User: The target is UPF0102 protein HXK82_05035 from a Lachnospiraceae bacterium.

Target sequence: MLNKRTVGTNGEERALSFLQDHNVRILDQNYRNRCGEIDLILKDQSYLVFLEVKYRKNSCLGAPQEAVTLRKQKTICLVADIYLLSHHVHPDTPIRFDVLALWASASGAYRFEWIKNAFPYRR

Starting minibinder: MSAKEIFDKIDSLLAEYLGIGGPEPLKFEQDGENVYMYIDGMATAKSYDELKAFLEYVERRVAKLLQ

Here is the predicted structure of the unmutated complex.
């Protein structure tokens, strides 16, 4: 019986491998609470980053970041608020919401687009 | 203010301004002078002084939202 390894795992594992090559510190993975979940929480220099991984079928359609709906953006921000409160993150800490889009090329190699500041802190 | 009163104000502010409410996200425990508050199962305040400091923290976050 396959377990956590097969459910969404390949995309997130590829995202982690990509990010580790970019001098970030991973703070949490698959953070969830009653309001929803955030794929990755990390530190990028001074920024506390809440990152959503988006798996697209290819790059021909342009900007993969457009797939994060306004509703999903609001959900991510609410989940982030719970993280900030429960971890006593200082209110002046720079916060960023990013998208890491990935897709397989025709050759099967994976491609990545890391979109920093993909959406603002929504209320 | 008693510890319970401080907790109730935190709970009210989170529910009204952040949409975070109900018993499961926030829990309060008091055994004599031992005070604990949990958010989503994580001990977020472990004393009266920390609970008071957390109320001030929540008030600052709410104030930023209202600007």
């Amino acid at each position: 019986m396959l377990n956590k390894r097969t459910v969404g795992t390949n995309g997130e594992e590829r995202a982690l491998s990509f990010l580790q090559d970019h001098n970030v510190r991973i703070l949490d993975q698959n953070y969830r609470n009653r309001c929803g979940e955030i794929d990755l929480i990390l530190k990028d220099q001074s920024y506390l980053v809440f990152l959503e991984v988006k798996y697209r079928k290819n790059s021909c359609l342009g900007a993969p970041q457009e797939a994060v709906t306004l509703r999903k953006q609001k959900t991510i921000c609410l989940v982030a608020d719970i993280y900030l409160l429960s971890h006593h993150v200082h209110p002046d800490t720079p916060i960023r919401f990013d998208v890491l889009a990935l897709w397989a090329s025709a050759s099967g190699a994976y491609r990545f687009e890391w979109i920093k500041n993909a959406f603002p802190y929504r209320r | 203010m008693s510890a319970k009163e401080i907790f109730d104000k935190i709970d009210s502010l989170l529910a009204e301004y952040l949409g975070i409410g109900g018993p499961e996200p926030l829990k309060f425990e008091q055994d004599g002078e031992n005070v604990y508050m949990y958010i989503d199962g994580m001990a977020t305040a472990k004393s009266y002084d920390e609970l008071k400091a957390f109320l001030e923290y929540v008030e600052r976050r709410v104030a930023k939202l209202l600007q």

Expert: All structures and outcomes here are predicted; none is measured.

User: Do V58L and R61M reduce the binder's hold on the target?

Expert: Yes, the predicted hold is reduced, so the starting design stays. Neither sequence docks reliably, leaving no contacts to explain why.

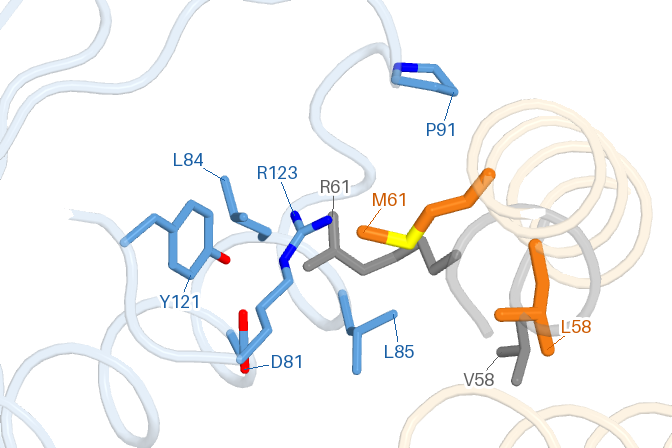
R61M and V58L near target L84, L85 and P91, with old side chains gray, new ones orange and target residues blue. These views use one predicted model apiece and draw its polar contacts as dashes; some don't hold up in repeat predictions, and the text doesn't count them.

User: Is T44H with Y57A a neutral change?

Expert: No, it is predicted to be detrimental and is dropped. It removes an aromatic ring from the binder's second helix, but the docking is too uncertain to blame that.

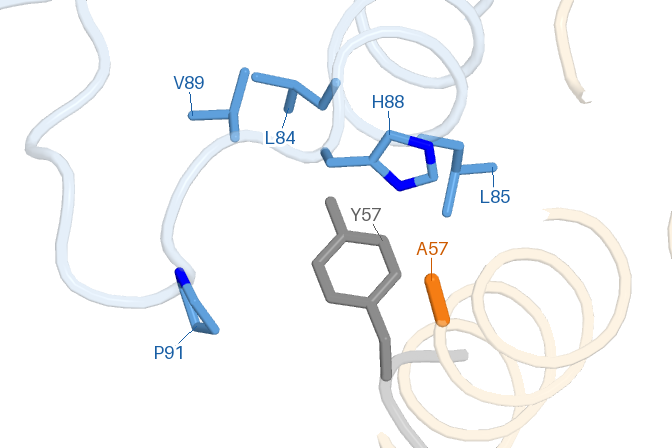
Y57A beside target L84, L85, H88 and P91.

User: Which way does binding move with F54L and L65E?

Expert: Downward, in the prediction, so neither is kept. The second helix loses a ring and gains a negative charge, with no dependable placement to interpret.

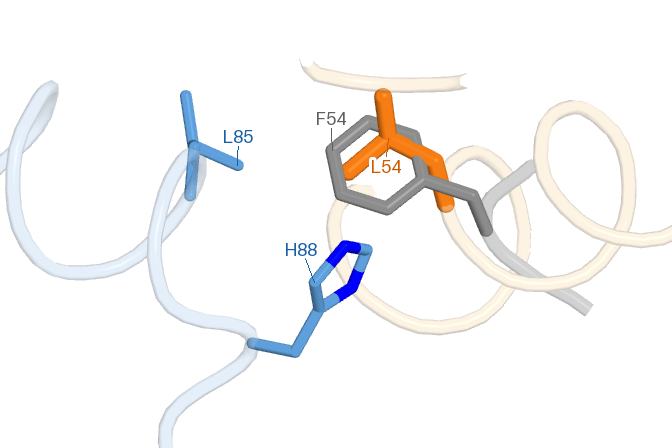
F54L with target L85 and H88.

User: Suppose P25Y and L65A are introduced. What happens?

Expert: Predicted binding improves, and this becomes the best design so far. The binder now docks convincingly: its loop residue Y25 rests against target C35 and I82, while A65 only grazes target R123. Covering that nonpolar patch with a ring plausibly helps, though either mutation could be responsible.

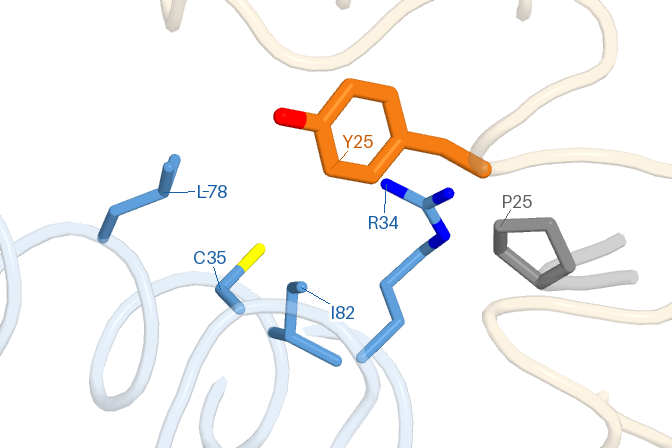
P25Y among target R34, C35, L78 and I82.

User: If we add F54H and Y57R to that design, does it hold any differently?

Expert: Yes, it is predicted to lose hold, so both are discarded. Binder H54 keeps phenylalanine's contacts with target L85 and H88. However, R57 trades tyrosine's hydrogen bonds to the target backbone at L84 and V89 for one to H88, and loses packing against L85 and V89, which may be the cost.

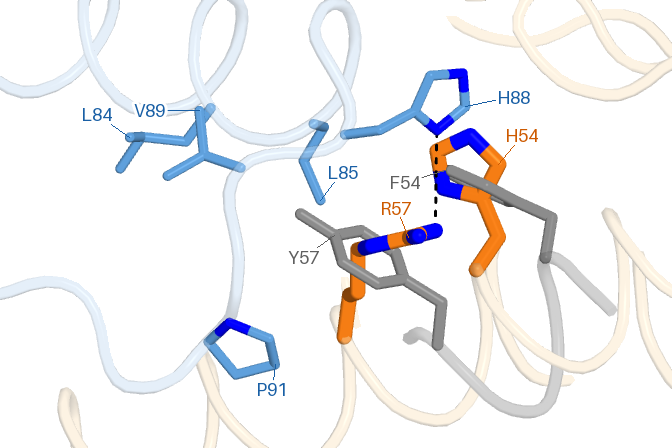
Y57R and F54H facing target L84, L85, H88 and V89.

User: Would D40G with R61H help or hurt?

Expert: Hurt, by prediction, and the pair is dropped. Binder D40 hydrogen-bonds to the backbone of target R34, and binder R61 to that of target V89. The variant has no reliable placement, perhaps because both anchors change together.

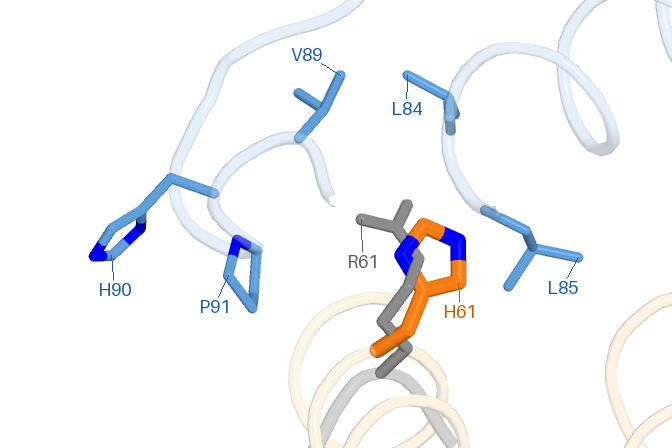
R61H near target L84, V89 and P91.

User: Do L18Q and T44L loosen the hold?

Expert: Yes, the modelled hold loosens, so neither stays. Binder Q18, like the leucine, only skims the target, while L44 settles against target S86. Elsewhere, binder Y25 loses target I82 and binder F54 loses target H88, suggesting an indirect cost.

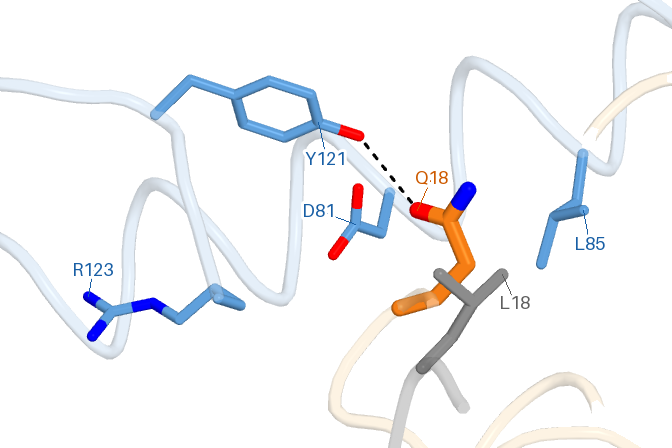
L18Q beside target D81, L85, Y121 and R123.

User: Is I39W with R61I neutral for binding?

Expert: No, it is computed to be detrimental and is set aside. Binder I39 only brushes target I82 and L85, yet tryptophan may not fit there. Isoleucine also cannot supply the side-chain hydrogen bond from R61 to target V89. The docking becomes too uncertain to separate these possibilities.

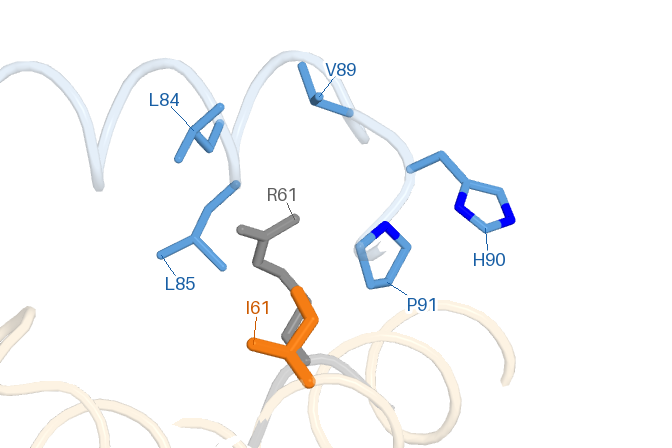
R61I laid onto the earlier design's pose, near target L84, V89 and P91.

User: For F54W with Y57F, what is the direction of any change?

Expert: Downward: predicted binding deteriorates, no clear pose remains, and both are rejected. Binder F57 lacks the hydroxyl that bonds to the target backbone at L84 and V89, while the larger W54 may crowd target L85 and H88.

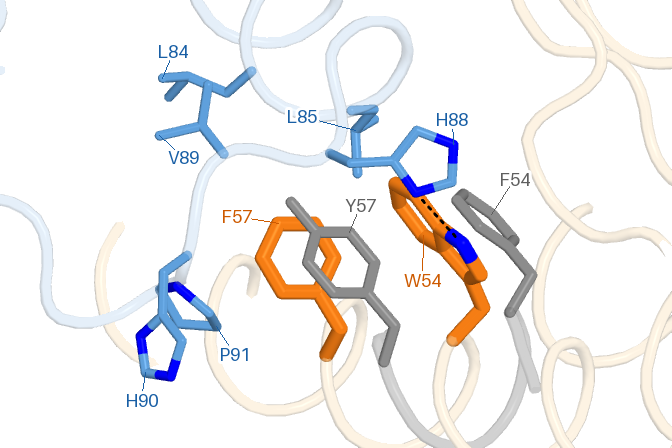
Y57F and F54W with target L84, L85, H88 and V89.

User: What would happen with E24W and F54R?

Expert: Binding is expected to weaken, so neither is retained. Binder W24 leans on target R34 but loses the backbone hydrogen bond to it. R54 hydrogen-bonds to target H88 instead of packing against L85 and H88. Binder Y57 also loses target H88, and R61 its bond to target V89, so the new contacts seem poor compensation.

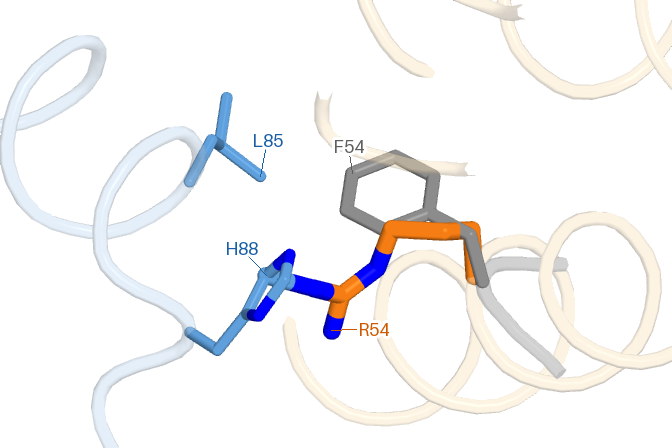
F54R beside target L85 and H88.

User: If we swap in E24Q and M42L, is the hold any different?

Expert: Not really; it is predicted to be about the same, and the best design so far stands. Binder Q24 preserves the hydrogen bond to target R34, which uses the binder's backbone and needs no charge. L42 keeps methionine's contact with target S86 but loses H87, apparently at little cost.

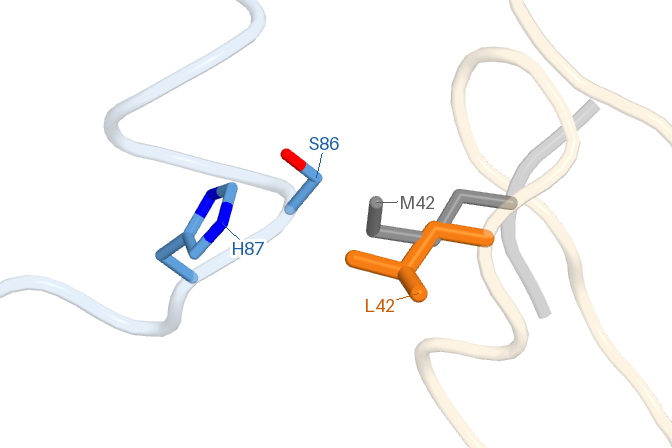
M42L next to target S86 and H87.

User: Would G19V and I20Y help or hurt the interaction?

Expert: Hurt, according to the prediction, so both are left out. Binder I20 nestles against target L78 and D81, while G19 hardly reaches L78. The variant docks unreliably, possibly because this loop needs glycine's flexibility or cannot accommodate the bulk.

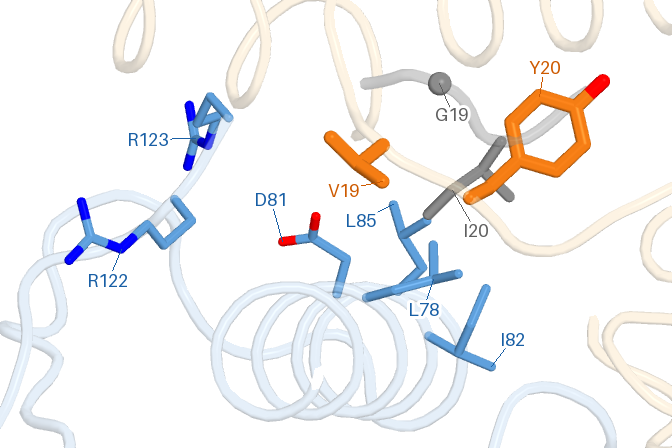
I20Y and G19V near target L78, D81 and I82.

User: Do L14S and Y57I weaken the grip?

Expert: Yes, the computed grip weakens, and neither is adopted. Binder L14 and Y57 both touch target L85. Serine offers less nonpolar surface and isoleucine lacks tyrosine's ring and hydroxyl, which could explain why no trustworthy pose remains.

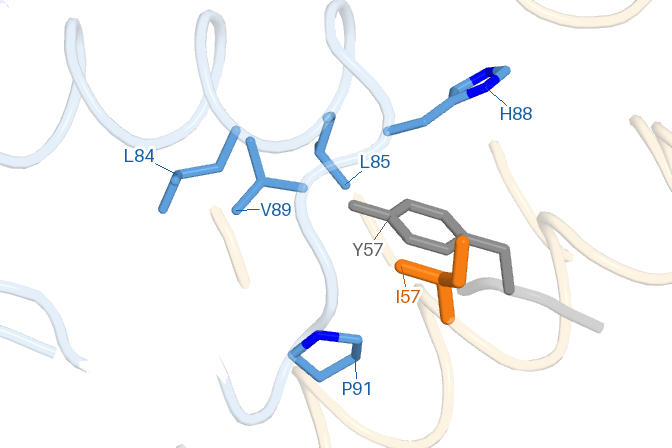
Y57I among target L84, L85, H88 and V89.

User: Is T44V with F54Y a neutral change?

Expert: No, it is predicted to be beneficial, and both join P25Y and L65A in the best design so far. Where threonine only grazes the target, binder V44 packs against target H88 and bonds to it through its own backbone. Y54 keeps the H88 contact and hydrogen-bonds to the backbone of target L85. Binder R61 also gains a bond to the backbone of target H90. These added bonds may explain the pair's advantage.

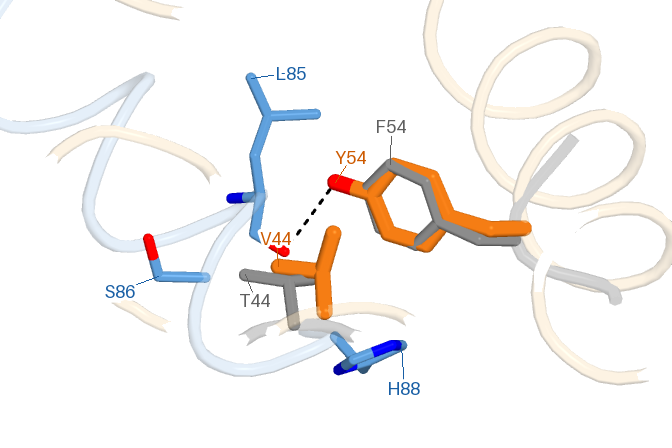
T44V and F54Y facing target L85, S86 and H88.

User: In which direction do D40E and R61F move binding?

Expert: Upward: predicted binding improves, and both are carried forward. The longer binder E40 loses aspartate's salt bridge with target R34, but keeps the bond to its backbone and reaches N33 and I82. F61 gives up arginine's contacts with target V89, H90 and P91 to lie against L84 and L85. Binder I20, E24 and A65 gain packing too, so a closer fit may outweigh the lost polar contacts.

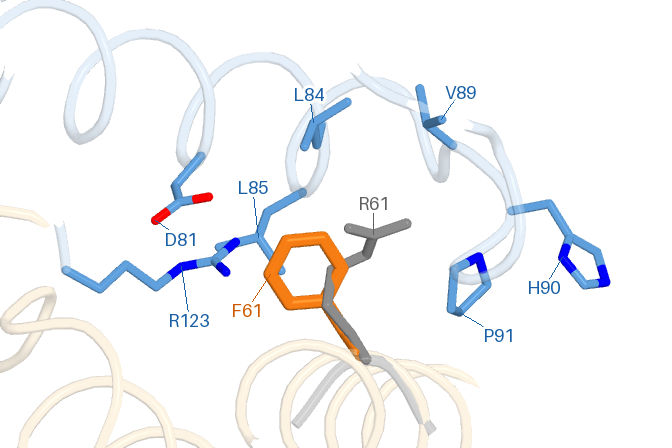
R61F beside target L84, L85, V89 and P91.

User: Suppose that design takes E24D and F61R. What happens?

Expert: Modelled binding weakens, so E24 and F61 stay. Binder D24 retains the contacts with target R34. R61 recovers its bonds to the target backbone at V89 and H90 but leaves L85, hinting that the ring's packing is worth more.

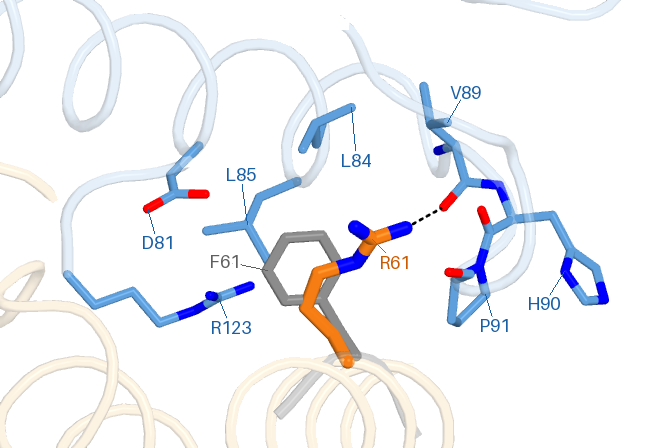
F61R near target L84, L85, V89 and H90.

User: With Y54W and F61Q swapped in, does the hold change?

Expert: Yes, the predicted hold falls sharply, and both are discarded. The binder loses the hydroxyl bonded to target L85 and the ring covering L84 and L85. That double loss is a plausible cause, though the variant cannot be placed with confidence.

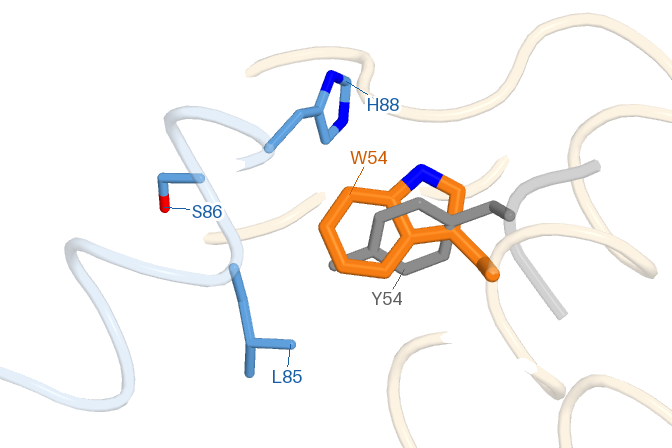
Y54W with target L85, S86 and H88.

User: Would M42E with F61R help or hurt?

Expert: Hurt, as modelled, so neither is kept. Binder E42 gains a hydrogen bond to target S86 but loses H87, and R61 again exchanges target L85 for bonds to the backbone. This second setback casts suspicion on F61R without isolating it.

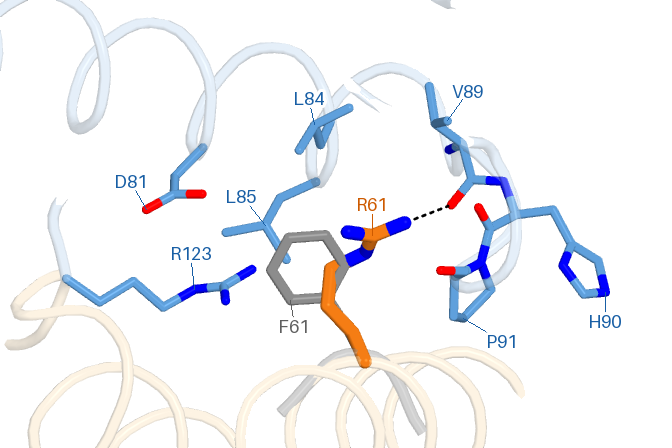
F61R among target L84, L85, H90 and P91.

User: Do I20R and Y54V reduce the hold?

Expert: Yes, the predicted hold is greatly reduced, and both are rejected. Binder R20 keeps target L78 but trades I82 for C35, which binder Y25 loses. The small V54 cannot bond to target L85 and scarcely reaches H88, and binder V44 loses its bond to H88. New contacts from binder Y17, L18 and P23 apparently cannot offset disrupting both patches.

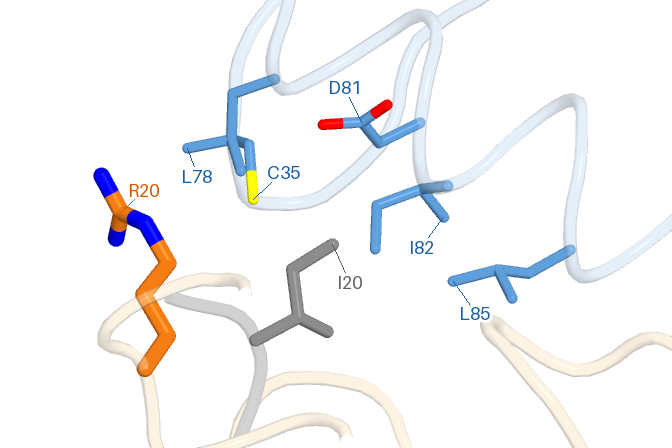
I20R near target C35, L78 and I82.

User: Which design is best overall?

Expert: The one carrying P25Y, D40E, T44V, F54Y, R61F and L65A. It is predicted to bind far better than the start, with a confidently modelled interface.

Final sequence: MSAKEIFDKIDSLLAEYLGIGGPEYLKFEQDGENVYMYIEGMAVAKSYDELKAYLEYVERFVAKALQ

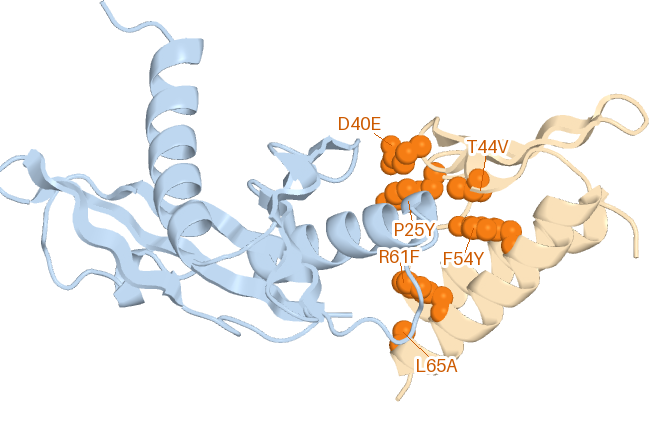
The whole final complex, with the target pale blue, the binder pale orange and side chains that differ from the start as orange spheres.

User: What does this target want from a binder?

Expert: The predictions favor aromatic side chains around target L84, L85 and H88: tyrosines at binder positions 54 and 57, whose hydroxyls reach the target backbone, and phenylalanine at 61. Nonpolar binder L14 and compact V44 support them, while position 42 appears to accept methionine or leucine. At the edge, binder K64 forms a salt bridge with target D92.

Around target R34, C35, L78 and I82, they favor the binder's aliphatic I20, aromatic Y25, long polar E40 and a backbone hydrogen bond from position 24.

They disfavor replacing Y57, putting tryptophan or smaller or charged residues at 54, enlarging the loop residues at 19 and 20, and trading the packing of F61 for polar contacts. Because the mutations come in pairs, each single-position preference remains an inference.